Side-chain changes in a minibinder against YbgC

The target is YbgC, an acyl-CoA thioester hydrolase from Alphaproteobacteria. Its site consists of a β-strand available for backbone pairing and a neighbouring helical patch.

Target sequence: MTDPNAEQPKHIYSVRVYYEDTDMGGVVYHANYLKFIERARSDYVRGLGNDQNAMRDDGIVWVIRRIEADYLAPARFDDELTIETHFISRSGVRLTMGQLVKRGETEIFRATVTAVCMNAQGKPVRLPAEIRALL

Starting 65-residue minibinder: GYLRIVLDEEIDEDGNSHFKLIATQFDDNGEVLSELTADIVIPSAGTEAVFEIFFKFLEILAANQ

Backbone model:
Amino acid sequence: MTDPNAEQPKHIYSVRVYYEDTDMGGVVYHANYLKFIERARSDYVRGLGNDQNAMRDDGIVWVIRRIEADYLAPARFDDELTIETHFISRSGVRLTMGQLVKRGETEIFRATVTAVCMNAQGKPVRLPAEIRALL
Amino acid sequence: GYLRIVLDEEIDEDGNSHFKLIATQFDDNGEVLSELTADIVIPSAGTEAVFEIFFKFLEILAANQ
């Protein structure tokens, strides 16, 4: 087992599951995990100083290029989930993050997400300075 | 077991998005039980289309098992 104290600092975001997130039996739809982790990523980059409204005013938006995700265990109505987000790597234009959704100690969903910034012409642009400062 | 999904987007010379979707079901020992792949082309794709494609992919996966 890996020593958790050797890991990079992680961003934590919390969400409670409501019936709008679930099927009739109270089980979270597969697609909704992607919405949960998107909120966590937005909160993560905001904490780094990224202003998505300013970016949008300049015609620049975040776009997801790749998601690899493992659906490990179901989440249900009224579960309180924590979403850990951490930096993995970046290039001049690509940012890769790891995300883990947990209920207590139980791992629910895990993803590796690669994102780029894209201009109004549909072309990737250089990552914002606050993101490029990550190592 | 568990389910692994990979979604990968490439944009062609004409600006169309090509999505490769892979869904792999594993047993408790990490062995592959089944795998489904799909290649989807969407004109004028953007950030919002990613969620729509993923929802469609999940519907296809549910219909096959």
């Amino acid at each position: 087992m890996t020593d958790p104290n050797a890991e990079q600092p992680k961003h934590i975001y919390s969400v409670r599951v409501y019936y709008e997130d679930t099927d009739m039996g109270g089980v979270v739809y597969h697609a909704n995990y992607l919405k949960f982790i998107e909120r966590a990523r937005s909160d993560y980059v905001r904490g780094l100083g990224n202003d998505q409204n300013a970016m949008r005013d300049d015609g620049i938006v975040w776009v997801i290029r790749r998601i690899e995700a493992d659906y490990l265990a179901p989440a249900r109505f009224d579960d309180e989930l924590t979403i850990e987000t951490h930096f993995i790597s970046r290039s001049g234009v690509r940012l890769t993050m790891g995300q883990l959704v947990k209920r207590g100690e139980t791992e629910i969903f895990r993803a590796t997400v690669t994102a780029v910034c894209m201009n109004a012409q549909g072309k990737p642009v250089r990552l914002p300075a606050e993101i490029r400062a990550l190592l | 077991g568990y389910l692994r999904i990979v979604l990968d987007e490439e944009i062609d010379e004409d600006g169309n998005s090509h999505f490769k979707l892979i869904a792999t079901q594993f047993d408790d020992n990490g062995e592959v039980l089944s795998e489904l792949t799909a290649d989807i082309v969407i004109p004028s794709a953007g950030t919002e289309a990613v969620f729509e494609i993923f929802f469609k992919f999940l519907e296809i996966l549910a219909a096959n098992q």

The binder's first strand pairs with the target strand from Arg65 to Tyr71. From the binder's helix, Phe51, Phe54, Phe55 and Leu58 cover a patch formed by target His30, Ala31, Leu34 and Lys35. All structures here are modelled, so every binding effect is a prediction rather than a measurement. Each step makes one change to the current lead, initially the starting design.

Step 1. Predicted affinity for the D8W variant stays about the same. Binder Asp8 forms a salt bridge with target Arg66, whereas tryptophan lies against that arginine. The new packing may offset the lost charge pair, and the change is not kept.

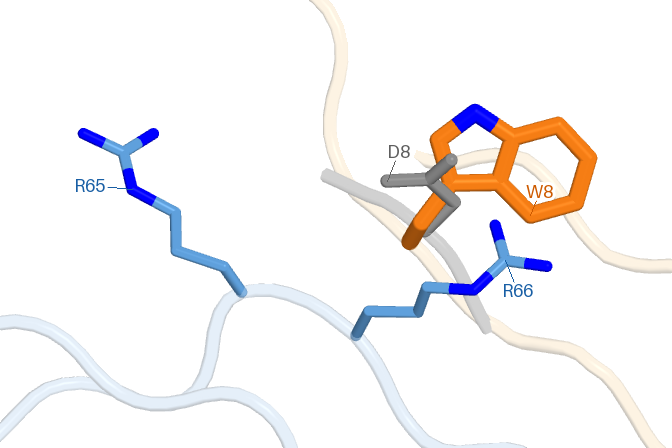
D8W beside target Arg65 and Arg66, with the old side chain in gray, the new one in orange and target residues in blue. In every panel, a dashed line is a polar contact in that particular model; the text counts only contacts that most of the models share.

Step 2. The L3M variant is modelled as about as good a binder as the current lead. Methionine preserves the backbone hydrogen bond and packing with target Tyr71 and also reaches His30. The extra reach brings no clear benefit, so Leu3 stays.

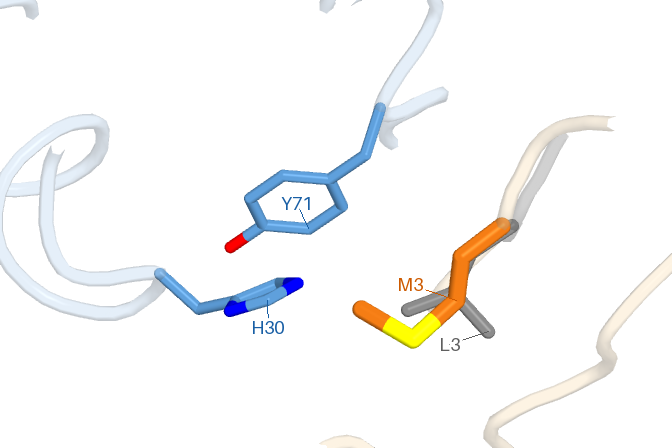
L3M with target His30 and Tyr71.

Step 3. Should the binder carry Y2K, its affinity is expected to hold steady. Binder Tyr2 rests on target Asp70 and Leu72, while lysine only grazes Tyr71 and Leu72. The ring appears replaceable, though it remains in the current lead.

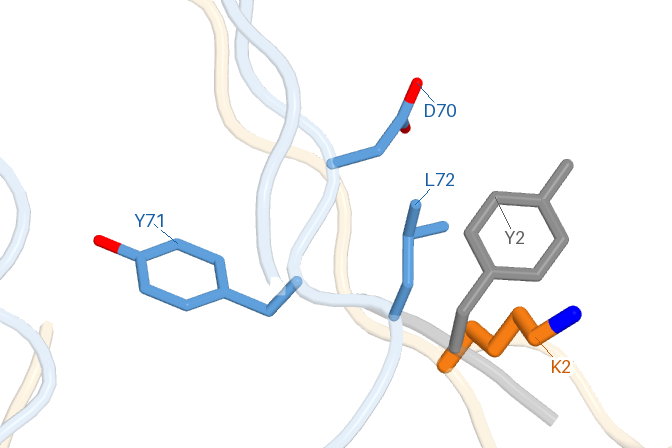
Y2K near target Asp70, Tyr71 and Leu72.

Step 4. Predicted affinity with I11N is essentially unchanged. Binder Ile11 makes marginal contact with target Arg65 and Met118, and asparagine hydrogen-bonds to Arg65. That bond may do little more than replace bonds to water, and the change is set aside.

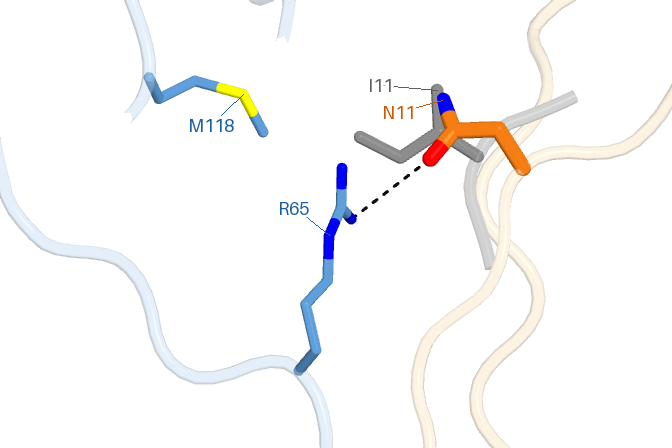
I11N with target Arg65 and Met118.

Step 5. The A23G variant is predicted to be a better binder than the current lead and takes its place. Position 23, in the binder's second strand, has no persistent contact with the target as either alanine or glycine. The contacts do not explain the gain.

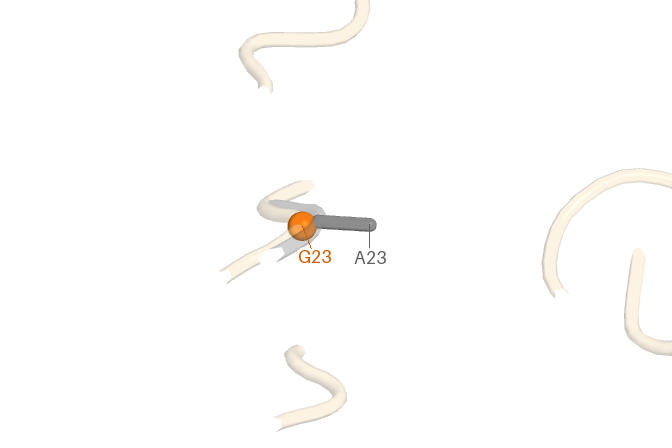
A23G, with no target residue near enough to draw.

Step 6. With L3N, the binder's affinity is expected to fall. Asparagine keeps the backbone hydrogen bond to target Tyr71 but loses leucine's packing against it. Since methionine retains that packing and is tolerated, the position seems to need a nonpolar side chain. Leu3 stays.

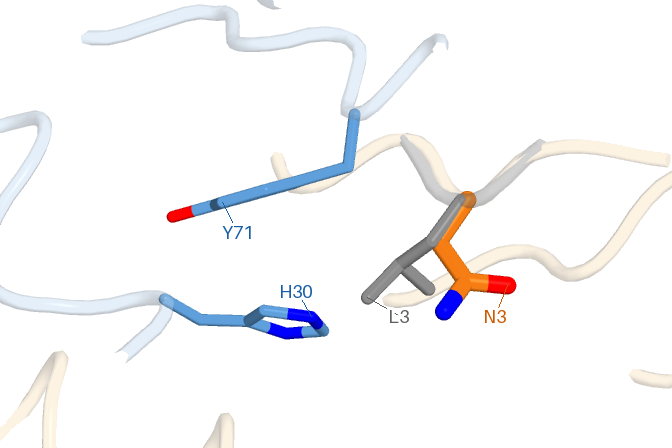
L3N beside target His30 and Tyr71.

Step 7. Predicted affinity for the L7D variant drops sharply, and it is discarded. Binder Leu7 shares a backbone hydrogen bond with target Ile67, but the variant cannot be placed reliably on the target. One possible cause is the cost of burying a charge beside the paired strands, along with aspartate's low preference for strands.

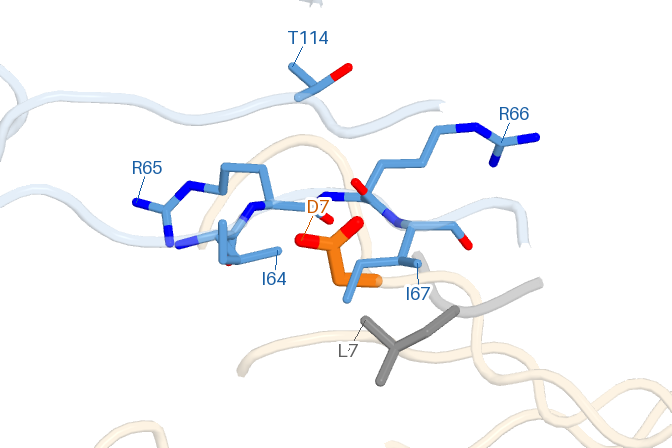
L7D laid onto the earlier design's pose, with target Ile64 to Ile67 and Thr114.

Step 8. The L7Y variant roughly matches the current lead in modelled binding. Tyrosine maintains the backbone bond to target Ile67 and adds packing against Arg65, while binder Ile5 gains contact with target Ala69. There is apparently room for this ring, but Leu7 is retained.

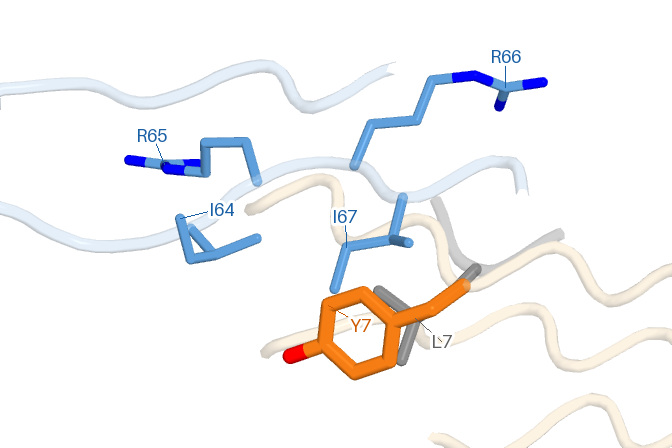
L7Y along target Ile64, Arg65, Arg66 and Ile67.

Step 9. Should the binder carry Y2L, its affinity is predicted to decline. Leucine gives up tyrosine's packing on target Asp70 and Leu72 and only brushes Tyr71, although binder Ile11 now meets target Met118. Lysine loses the same packing without penalty, so that loss alone cannot explain the result. Tyr2 stays.

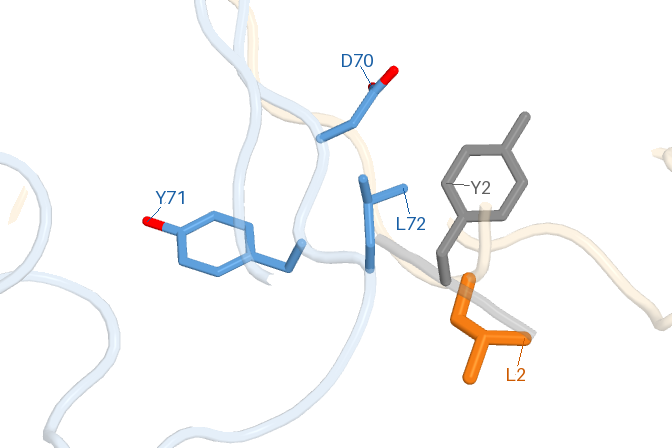
Y2L near target Asp70, Tyr71 and Leu72.

Step 10. Predicted affinity for the R4L variant falls steeply. Binder Arg4 lies against target Asp70 and forms a salt bridge with it, despite the like charge of target Arg110 nearby. With leucine, no dependable bound arrangement emerges, suggesting that the charge pair helps anchor the strand. Arg4 stays.

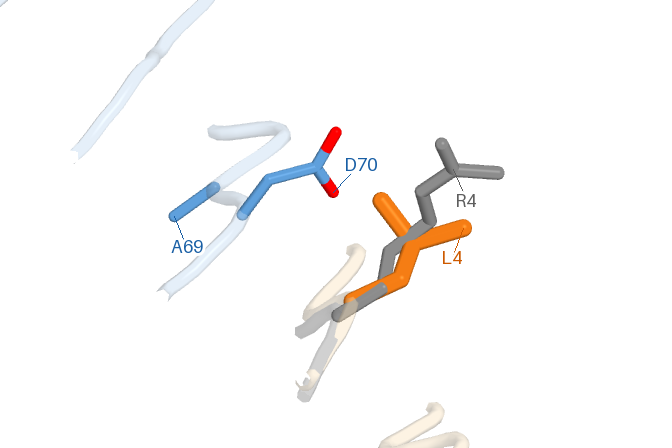
R4L laid onto the earlier design's pose, with target Ala69 and Asp70.

Step 11. The E9R variant is modelled as a better binder and becomes the current lead. Binder Glu9 has a salt bridge to target Arg65. Arginine gives this up but keeps the backbone pairing, adding a hydrogen bond to the backbone of target Ile64 and another from its own backbone to Arg65. Binder Asp8 and Glu10 now form salt bridges with target Arg65, and binder Ile11 settles against target Met118. The gain may come from new hydrogen bonds forming while neighbours take over the charge pairing.

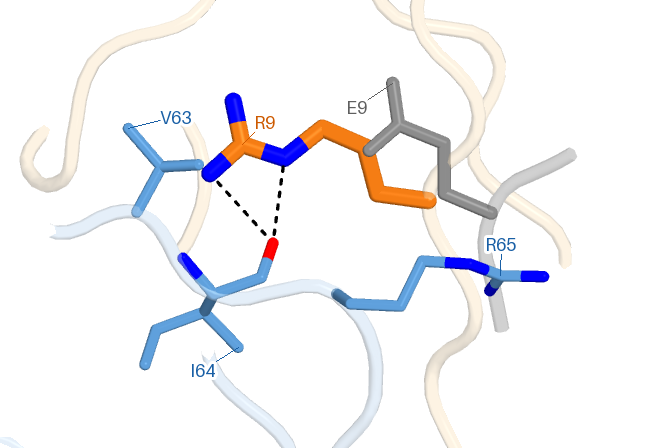
E9R with target Val63, Ile64 and Arg65.

Step 12. With L58E, affinity is expected to fall a long way. Binder Leu58 sits against target His30 and Ala31, while glutamate contacts only His30, to which it hydrogen-bonds. Packing is also lost between binder Phe51 and target Ala31, and between binder Phe54 and target Tyr71. The charge probably unsettles the helix's nonpolar face, and the change is dropped.

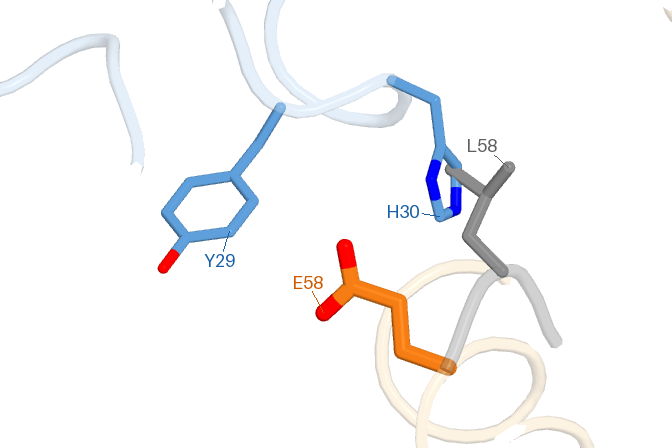
L58E with the old binder laid onto the new pose, beside target Tyr29 and His30.

Step 13. Predicted affinity for R4L, now made alongside Arg9, again drops sharply. The change removes the salt-bridge partner of target Asp70 and leaves the binder's placement uncertain. The added bonds at binder position 9 apparently cannot compensate, so Arg4 remains.

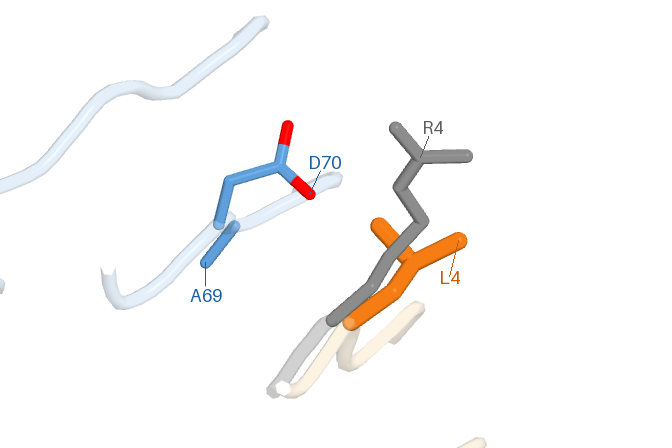
R4L beside target Ala69 and Asp70.

Step 14. The Y2N variant is predicted to bind about as well as the current lead. Asparagine keeps contact with target Leu72 but not Asp70, and binder Arg4 gains a salt bridge to target Glu68. Together with lysine, this suggests that polar residues suit the position better than leucine does. The change is not adopted.

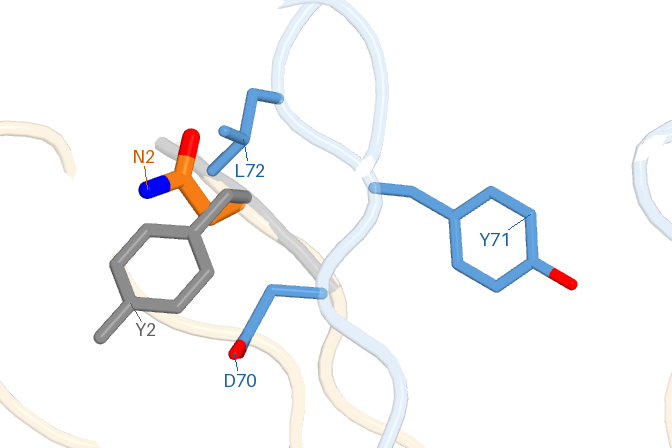
Y2N near target Asp70, Tyr71 and Leu72.

Step 15. Should the binder carry T47N, its affinity is expected to rise. Thr47, on the binder's helix, hardly reaches target Glu38 and Trp62. Asparagine hydrogen-bonds to the backbone of target Trp62 and Ile64 and fits against Val63 and Ile64. Its amide can both donate and accept hydrogen bonds, which probably suits this backbone and outweighs the lost salt bridge between binder Glu10 and target Arg65. The change is carried forward.

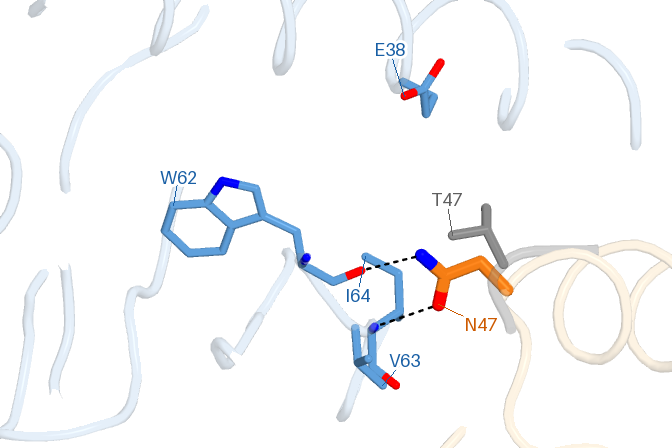
T47N with target Glu38, Trp62, Val63 and Ile64.

Step 16. Predicted affinity for the V6I variant stays level. Valine and isoleucine both rest against target Glu68, and both are β-branched residues suited to strands. The added carbon finds no new partner, and Val6 stays.

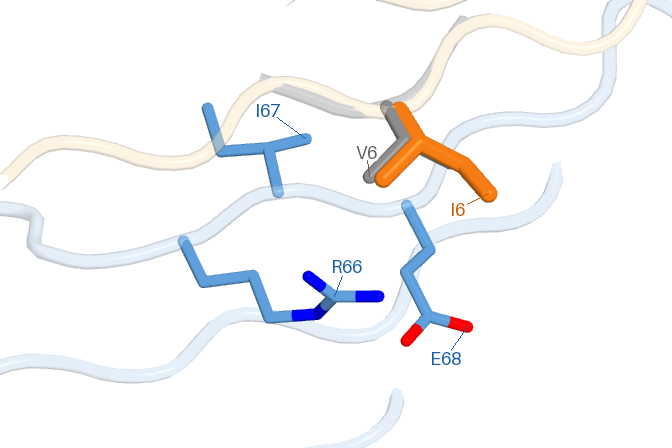
V6I beside target Arg66, Ile67 and Glu68.

Step 17. The L7W variant is modelled as a far worse binder than the current lead. Tryptophan keeps the backbone bond to target Ile67 and spreads across Ile64 to Ile67. Binder Glu10 regains its bridge to target Arg65, and binder Phe54 reaches target Ala31, but binder Val50 and Leu58 lose their packing on target Ile64 and Ala31, respectively. Bulkier than tyrosine, the indole may wedge the helix out of position. Leu7 stays.

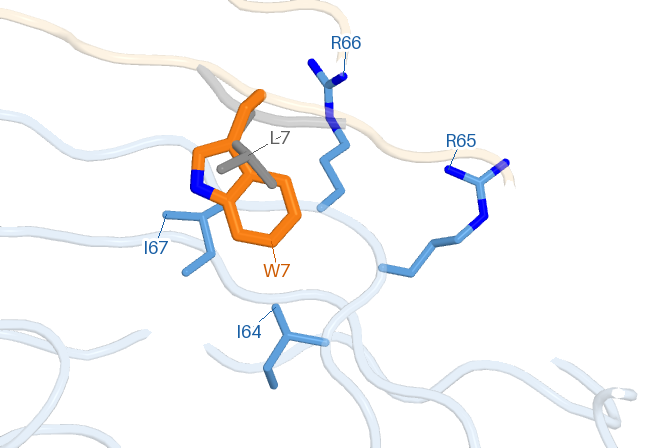
L7W along target Ile64, Arg65, Arg66 and Ile67.

Step 18. With F54W, the binder's affinity is predicted to increase. Binder Phe54 contacts target Leu34 and Tyr71, while tryptophan nestles against Ala31, Leu34, Ile67 and Ala69 and hydrogen-bonds to Tyr71. The larger ring seems to fill the space between the target's helix and strand while supplying a polar NH. Although binder Val50 loses contact with target Ile64, this variant becomes the current lead.

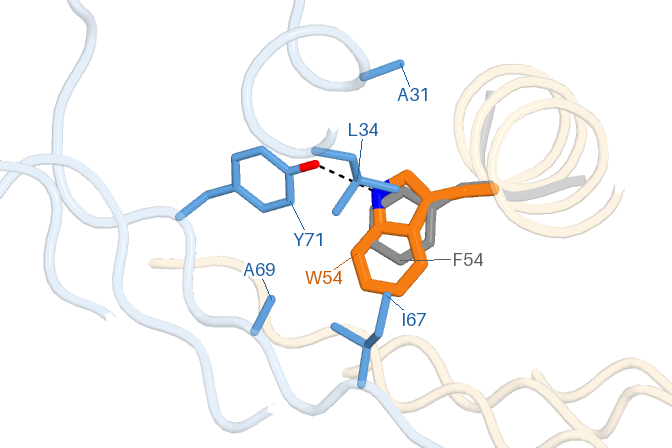
F54W among target Ala31, Leu34, Ile67, Ala69 and Tyr71.

Step 19. Predicted affinity for the F55E variant is about the same. Glutamate lies against target Ala31, as binder Phe55 does. This position may be more open to solvent than binder position 58, letting the charge stay hydrated. The change is not kept.

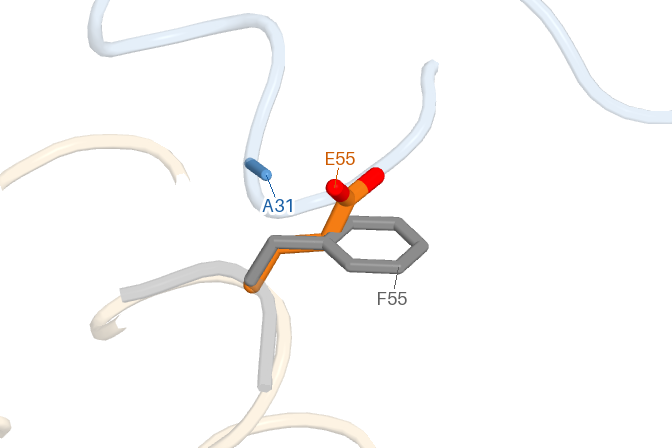
F55E beside target Ala31.

The best design overall combines E9R, A23G, T47N and F54W. It is predicted to bind far better than the starting design, and its interface is modelled with confidence.

Final sequence: GYLRIVLDREIDEDGNSHFKLIGTQFDDNGEVLSELTADIVIPSAGNEAVFEIWFKFLEILAANQ

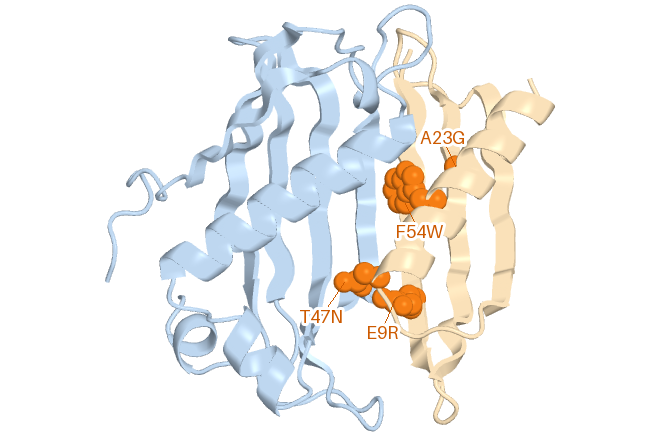
The whole final complex, with the target in pale blue, the binder in pale orange and side chains that differ from the start as orange spheres.

The predictions favor a binder strand whose positions 3, 5, 7 and 9 pair with the backbone of target Tyr71, Ala69, Ile67 and Arg65. Along it, they favor leucine or methionine at 3 to cover target Tyr71, arginine at 4 opposite target Asp70, leucine or tyrosine at 7, and arginine at 9 to reach the backbone of target Ile64. On the binder's helix, they favor asparagine at 47 to bond with the target backbone, tryptophan at 54 to span the target's helix and strand, and leucine at 58 against target His30 and Ala31. Glycine is preferred to alanine at binder position 23, for reasons the contacts leave open.

Binder positions 6, 8, 11 and 55 each tolerate the one alternative tried, and position 2 accepts tyrosine, lysine or asparagine. Leucine at 2 and asparagine at 3 lower predicted affinity. The changes most worth avoiding, by these predictions, are replacing Arg4 with leucine, placing an acidic side chain at 7 or 58, and enlarging position 7 to tryptophan.